Designing a binder for a Mov34/MPN/PAD-1 family protein

This site on a Mov34/MPN/PAD-1 family protein from Curtobacterium mixes hydrophobic side chains, charged groups and strand backbone. A binder must cover the nonpolar surface while replacing the hydrogen bonds that polar groups give up with water.

Target sequence: MEFRNTNETGGVLLGHDVGTDILVSMSSGPGPAAVHERDHLARDTQHAATAAHTAWDRDRSQWVGEWHTHPRSSLMPSYMDVSTYRRHLTDPGLRFDRFVAVIVRAKSERTQLVGWVVTNTRIIRVPIVLCG

Starting binder: MTLRERAARIERLAAEIRSRPGYRKPPDIDWDEAYAAAEEARRRGPAPGDPRFIAGFPVPDDEDDGVLVVLTDSPLNELVRRARA

The two are predicted to dock like this:
């Protein structure tokens, strides 16, 4: 199981926020410079930049969110996760209306995941649908 | 409308939006600065608090289908398939 590691891993989500809903067309892995810790993932910023550039060139996708594993914790974003998303939402250079988080946990025989959307005023749990 | 029908509509909306003449590349992201702000938030740490809240928001109990996240042809799709298979 690729996601049974006791340290966090993750990447960025690229796609389209169409106003009503959000389409994720590409996700990245962590990149070789990421630092994987038990309760934290320090992101490889060059890898994220490359993924975003690739996604834009491919289908005009933009940064819409992130994913990461919680190997030993709940499928809810941590306090630090939500604080980070709020800082993205308030950064005028980033221009987010809302930010997607997908939290993943692999347990011995199965993988679990939950979708979240964060705005300036709330966090909501959202359904995830596969298409394609 | 079913979730599957809604997802198909979302794909069509995305295709329509990106084909508009006014659809333009957003300003380049300063990824180092974006994640520096995240690391600063991590260094400040949480104050002790009520577990029914997270960073000032009430912890949601239920799934809210007012917003749908649709995954297409991405590495996460394979992970989700295995989770639901």

The 85-residue minibinder has two helices, each followed by a long loop, then a strand and a third helix. All structures and effects here come from comparing computed models, with nothing measured. Every substitution is in the binder, and each mutant is built on and compared with the reference, the best design so far.

Do tyrosine 23 to arginine, aspartate 32 to alanine and alanine 47 to proline together help or hinder predicted binding?

Result: Neither, by prediction. In the first loop, Arg23 keeps tyrosine's contact with target Trp56 and hydrogen bond to Gln62, but loses target Arg60. Ala32 cannot hydrogen-bond to target Thr45, while Pro47 settles against target Tyr79. These changes may be minor or may cancel. The starting design remains the reference.

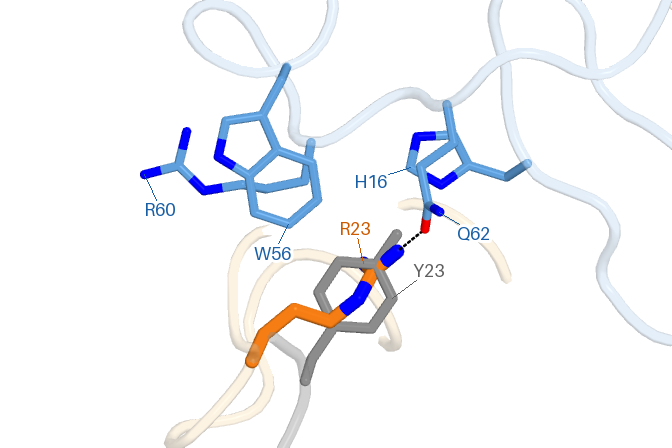
Tyrosine 23 to arginine near target Trp56, Arg60 and Gln62, with the old side chain gray, the new one orange and target residues blue. These views use one predicted model apiece and draw its polar contacts as dashes; the text goes by what most predictions agree on, which may be fewer bonds.

Which is predicted to bind more tightly, the reference or a mutant with arginine 18 to glutamate, proline 26 to leucine and glutamate 39 to isoleucine?

Result: The reference, by a wide predicted margin. The mutant has no reliable placement, so explanations are tentative. Glu18 would bring negative charge near target Asp59, Leu26 would loosen the loop lying on target Trp56, and isoleucine's side chain cannot keep Glu39's hydrogen bond to target His40.

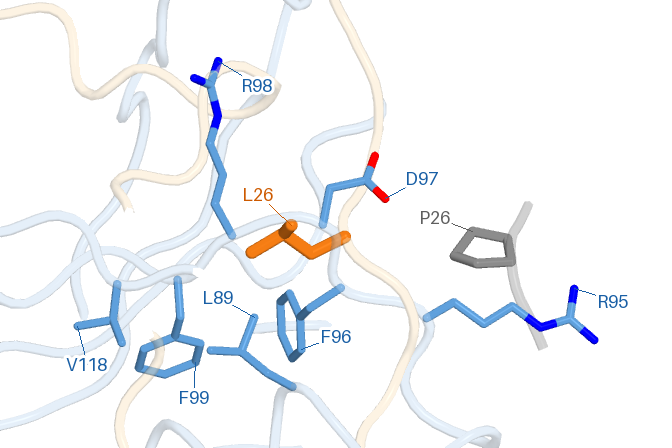
Proline 26 to leucine, overlaid on the earlier pose, with target Arg95, Phe96 and Arg98.

True or false: lysine 25 to valine, valine 69 to isoleucine and threonine 72 to tryptophan are expected to cost binding.

Result: True, a large loss is predicted. Val25 still touches target Trp56. In the strand, Ile69 adds target Gly115 and Ile128, while Trp72 adds target Ser25 but gives up threonine's side-chain hydrogen bond to the target Val24 backbone. Extra bulk may fit poorly along this paired strand.

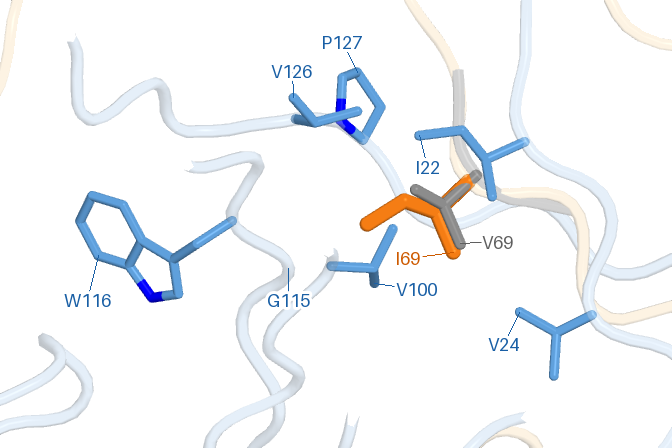
Valine 69 to isoleucine among target Val100, Gly115 and Val126.

Is a mutant with leucine 3 to valine, tryptophan 31 to aspartate and glutamate 63 to leucine predicted to bind worse than the reference?

Result: Yes, it is expected to bind worse. Val3 and Leu63 keep their predecessors' partners. Trp31, in the second helix, filled a largely nonpolar pocket of target Val12, Thr45, Ala48, Ala49, Ala52 and Trp63. Asp31 abandons it for a salt bridge with target Arg43, probably poor compensation for the lost burial.

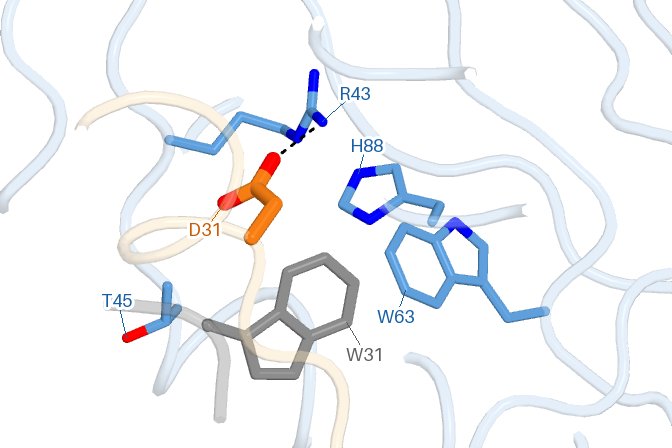
Tryptophan 31 to aspartate, with the old binder overlaid on the new pose, near target Arg43, Trp63 and His88.

Would tryptophan 31 to leucine with alanine 37 to arginine be a gain or a loss?

Result: A large predicted loss. Leu31 reaches only target Ala48, Ala49 and Trp63, suggesting that the pocket needs size as well as hydrophobicity. Arg37 forms a salt bridge with target Asp91 but loses alanine's packing and backbone hydrogen bond with target Arg87, so either substitution could be responsible.

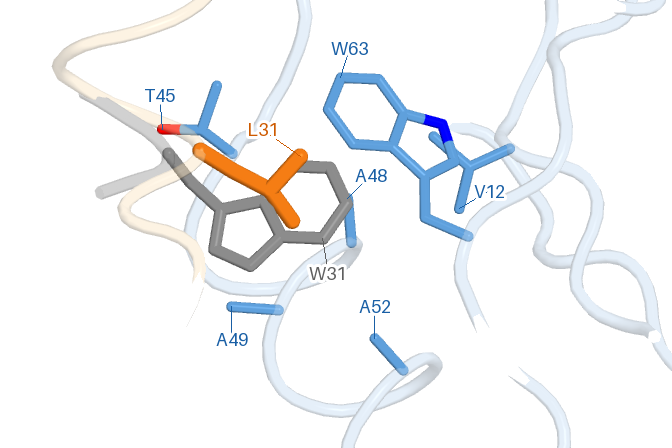
Tryptophan 31 to leucine beside target Ala48, Ala49 and Trp63.

What is the verdict on proline 26 to tryptophan with tyrosine 35 to phenylalanine: help, hindrance or neither?

Result: A major hindrance, as modelled. Trp26 leaves target Trp56 and reaches Arg95 and Phe96. Phe35, in the second helix, keeps tyrosine's packing on target Arg43, Thr45 and Trp63. Losing the proline looks the likelier cause, although the missing hydroxyl may matter too.

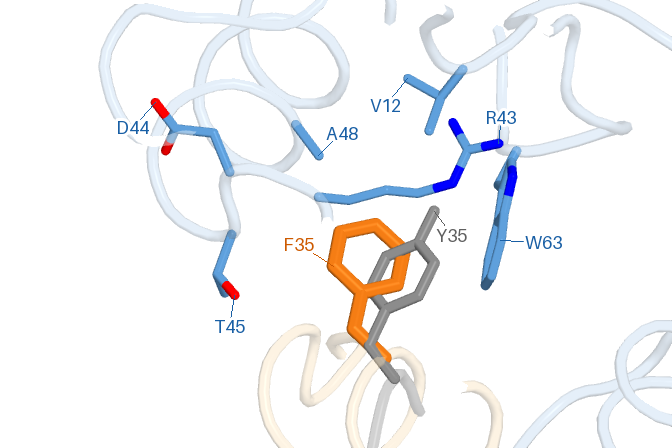
Tyrosine 35 to phenylalanine beside target Arg43, Thr45 and Trp63.

Compare the reference with a mutant carrying alanine 36 to arginine, valine 70 to leucine and arginine 82 to tyrosine: which is expected to bind more tightly?

Result: The mutant, by prediction. Leu70 keeps the strand's backbone bonds to target Ile22 and Val24 and extends its packing from Leu23 to Val129 and Cys131. In the third helix, Tyr82 lies against target Ser28, Gly29 and Trp67, where arginine had no lasting contact. Position 36 stays clear of the target. Added burial plausibly explains the gain, and all three substitutions enter the reference.

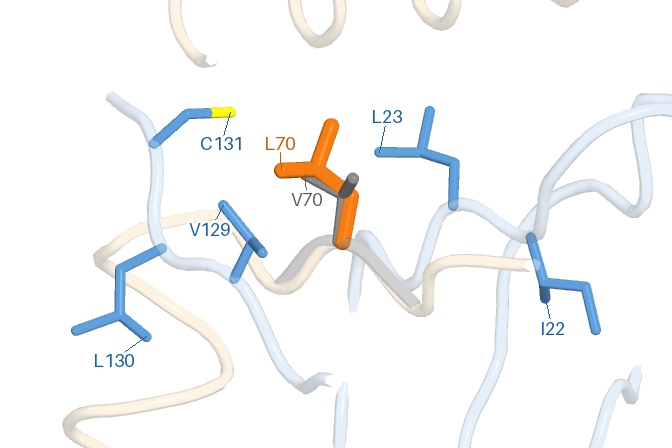
Valine 70 to leucine among target Leu23, Val129 and Cys131.

True or false: proline 58 to valine with leucine 68 to valine would weaken predicted binding.

Result: True, according to the model. In the second loop, Val58 loses proline's contact with target Ser78 and only grazes the stretch from Arg122 to Arg125. Val68 keeps the strand's backbone bonds and its contact with target Val129. A more flexible loop is one possible explanation.

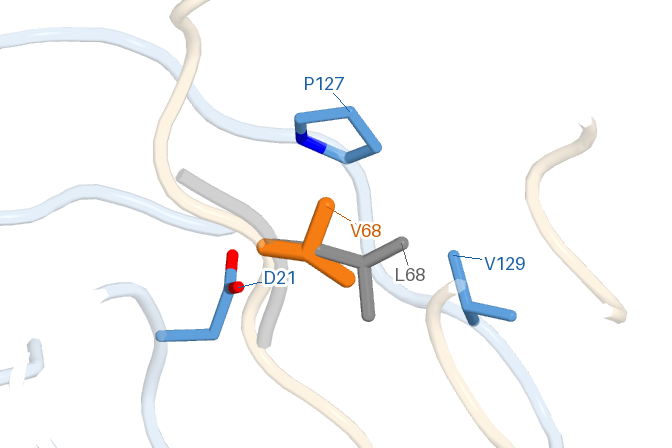
Leucine 68 to valine near target Asp21, Pro127 and Val129.

Is a mutant with proline 51 to phenylalanine and aspartate 61 to glutamate expected to bind worse than the reference?

Result: Yes, weaker binding is predicted. Phe51 gains contacts, including target Val82, Arg86 and Val118, where proline had none. Glu61 loses aspartate's contact with target Arg122 and backbone bond to Ile123. Both lie in the second loop, whose shape may matter more than the added contacts.

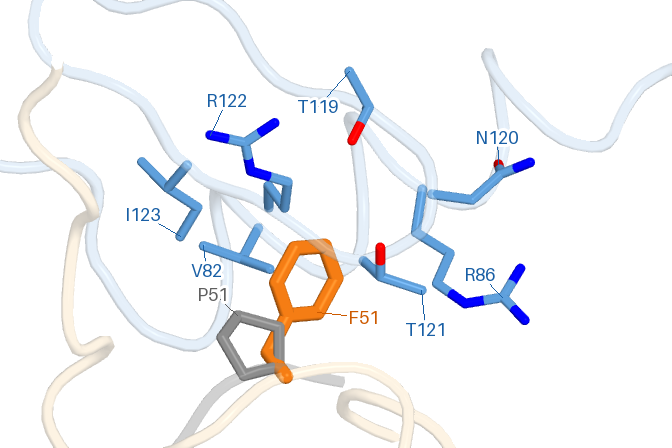
Proline 51 to phenylalanine near target Val82, Arg86 and Asn120.

Would arginine 6 to tyrosine, tyrosine 35 to asparagine and aspartate 50 to glutamine bring a gain or a loss?

Result: A large computed loss, with no dependable pose. The substitutions remove the charges behind two salt bridges, Arg6 to target Asp21 and Asp50 to target Arg86, along with the ring resting on target Trp63 and His88. Their separate costs are unknown.

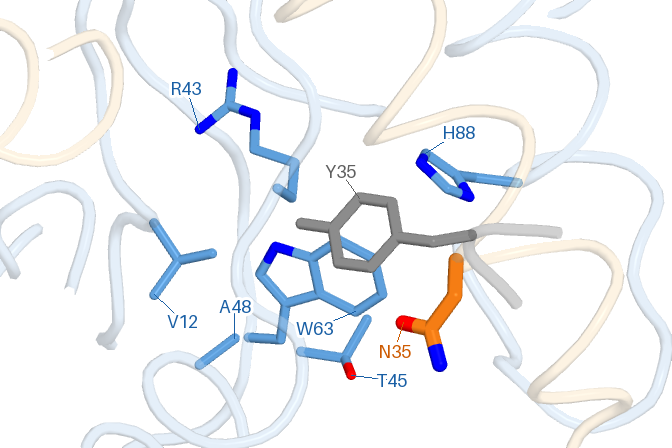
Tyrosine 35 to asparagine, overlaid on the earlier pose, near target Arg43, Trp63 and His88.

Are glutamate 11 to glutamine, aspartate 32 to asparagine and aspartate 61 to tyrosine a help or a hindrance?

Result: Neither, as predicted binding is about level. Gln11 slips off target Leu23, and Asn32 keeps the hydrogen bond to target Thr45. Tyr61 trades the backbone bond to target Ile123 for packing on Trp116 and Arg125, so that bond appears replaceable. The reference is unchanged.

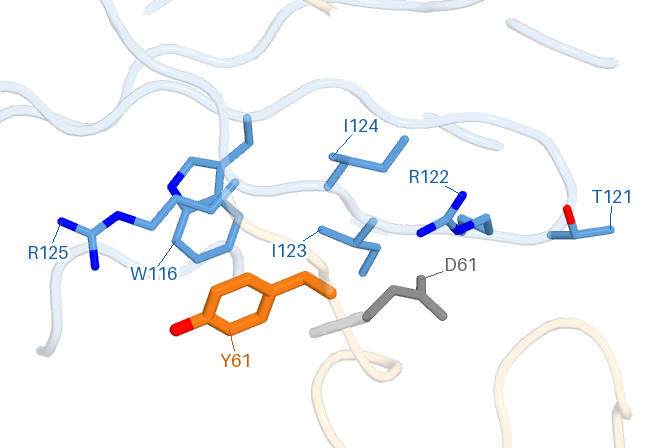
Aspartate 61 to tyrosine near target Trp116, Ile123 and Arg125.

Which has the tighter predicted binding, a mutant with lysine 25 to isoleucine and aspartate 61 to serine, or the reference?

Result: The reference is strongly favored in the prediction, and the mutant cannot be placed with confidence. Lys25 lay against target Trp56, and both branched replacements tried there accompany large losses, hinting that this loop prefers a long, flexible chain. Serine, however, may be too small to replace Asp61's contacts as tyrosine did.

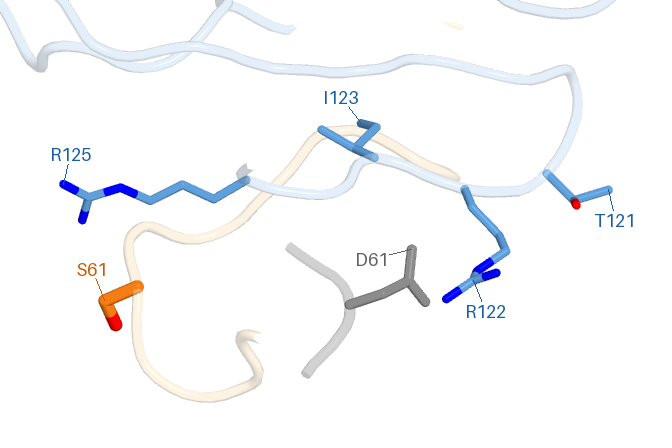
Aspartate 61 to serine, overlaid on the earlier pose, near target Arg122 and Ile123.

True or false: arginine 42 to proline with phenylalanine 57 to leucine is expected to sacrifice some binding.

Result: True, predicted binding falls. Pro42 loses arginine's hydrogen bond to target His40 and merely brushes Tyr79 and Met80. Proline may also distort the second helix. Leu57 touches target Met76 and Ile123, whereas Phe57 has no stable contact in this reference, but the mutant still loses.

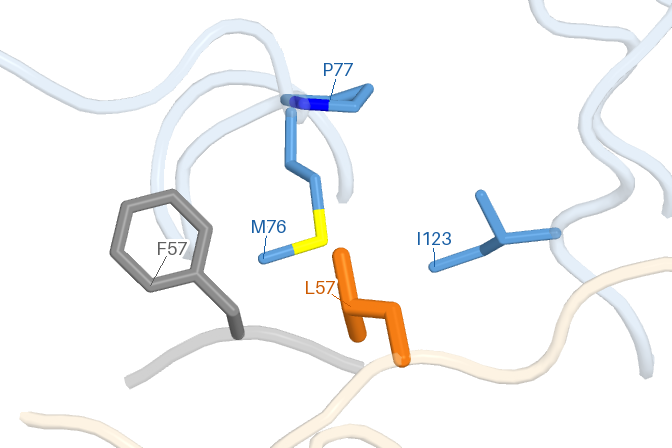
Phenylalanine 57 to leucine, with the old binder overlaid on the new pose, near target Met76 and Ile123.

Should arginine 42 to glutamate, leucine 70 to isoleucine and valine 80 to alanine leave the binder worse off?

Result: Yes, far worse in the model. Glu42 stays against target His40 and Met80 without the hydrogen bond. Ile70 keeps target Leu23 but, like the original valine, misses Val129 and Cys131, suggesting that branching near the backbone limits reach. Ala80 still touches target Thr111.

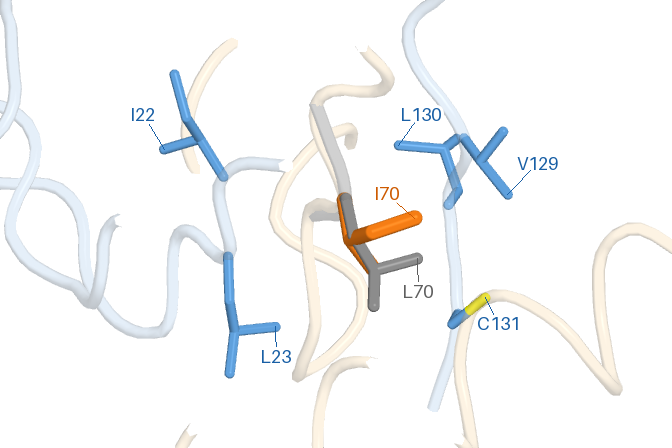
Leucine 70 to isoleucine near target Leu23, Val129 and Cys131.

Is it a gain or a loss to change alanine 34 to arginine, arginine 42 to leucine and alanine 83 to lysine?

Result: A heavy predicted loss, and the binder shifts position. Leu42 leaves target His40 for Ala48, Ala49 and Trp63, part of the pocket Trp31 normally fills. Arg34 makes only glancing contacts, and Lys83 loses alanine's contact with target Trp67. Long charged chains may be hard to accommodate at these alanine sites.

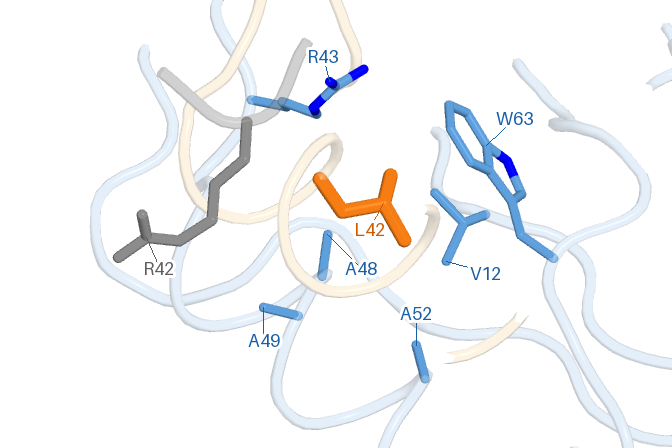
Arginine 42 to leucine, with the old binder overlaid on the new pose, near target Ala48, Ala49 and Trp63.

Would glutamate 11 to leucine with arginine 44 to phenylalanine help, hinder or do neither?

Result: They help, by prediction, and both are kept. In the first helix, Leu11 rests on target Leu23 as glutamate did, but offers a nonpolar match that glutamine also lacked. Position 44 makes no lasting target contact before or after, so the contacts do not explain any part it plays.

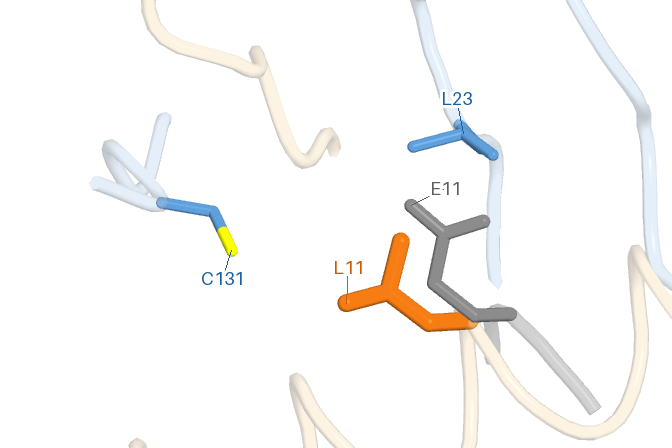
Glutamate 11 to leucine near target Leu23 and Cys131.

The best design overall carries Leu11, Arg36, Phe44, Leu70 and Tyr82. It is predicted to bind far better than the start, with a confidently modelled interface.

Final binder: MTLRERAARILRLAAEIRSRPGYRKPPDIDWDEAYRAAEEARRFGPAPGDPRFIAGFPVPDDEDDGVLVLLTDSPLNELVRYARA

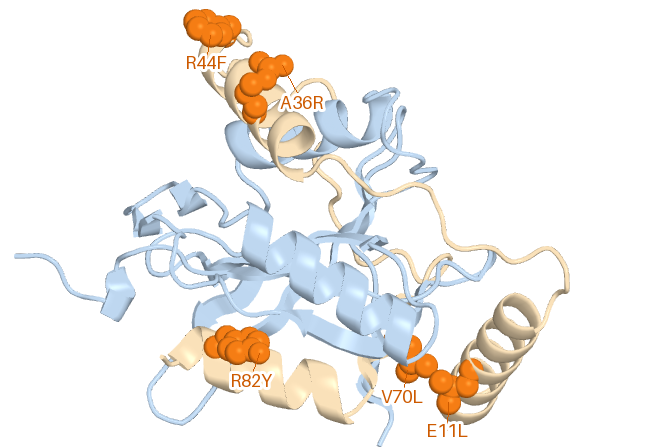
The final complex, with the target pale blue, the binder pale orange and side chains that differ from the start as orange spheres.

Because substitutions came in groups, single-position preferences remain inferences. The predictions favor a binder strand at positions 68 to 72 that pairs with target Ile22 and Val24 on one side and Pro127, Val129 and Cys131 on the other. They favor leucines at 11 and 70 over target Leu23, a large aromatic at 31 in the pocket by target Trp63, Tyr35 beside it, and Tyr82 on target Trp67. Among polar contacts, they favor keeping binder Arg6 at target Asp21 and binder Glu39 and Arg42 at target His40.

Binder positions 23, 32 and 61 tolerate some change. The predictions weigh against shrinking Trp31, replacing loop prolines 26, 51 and 58, placing valine or isoleucine at 25 or 70, and adding bulk at 69 and 72 together.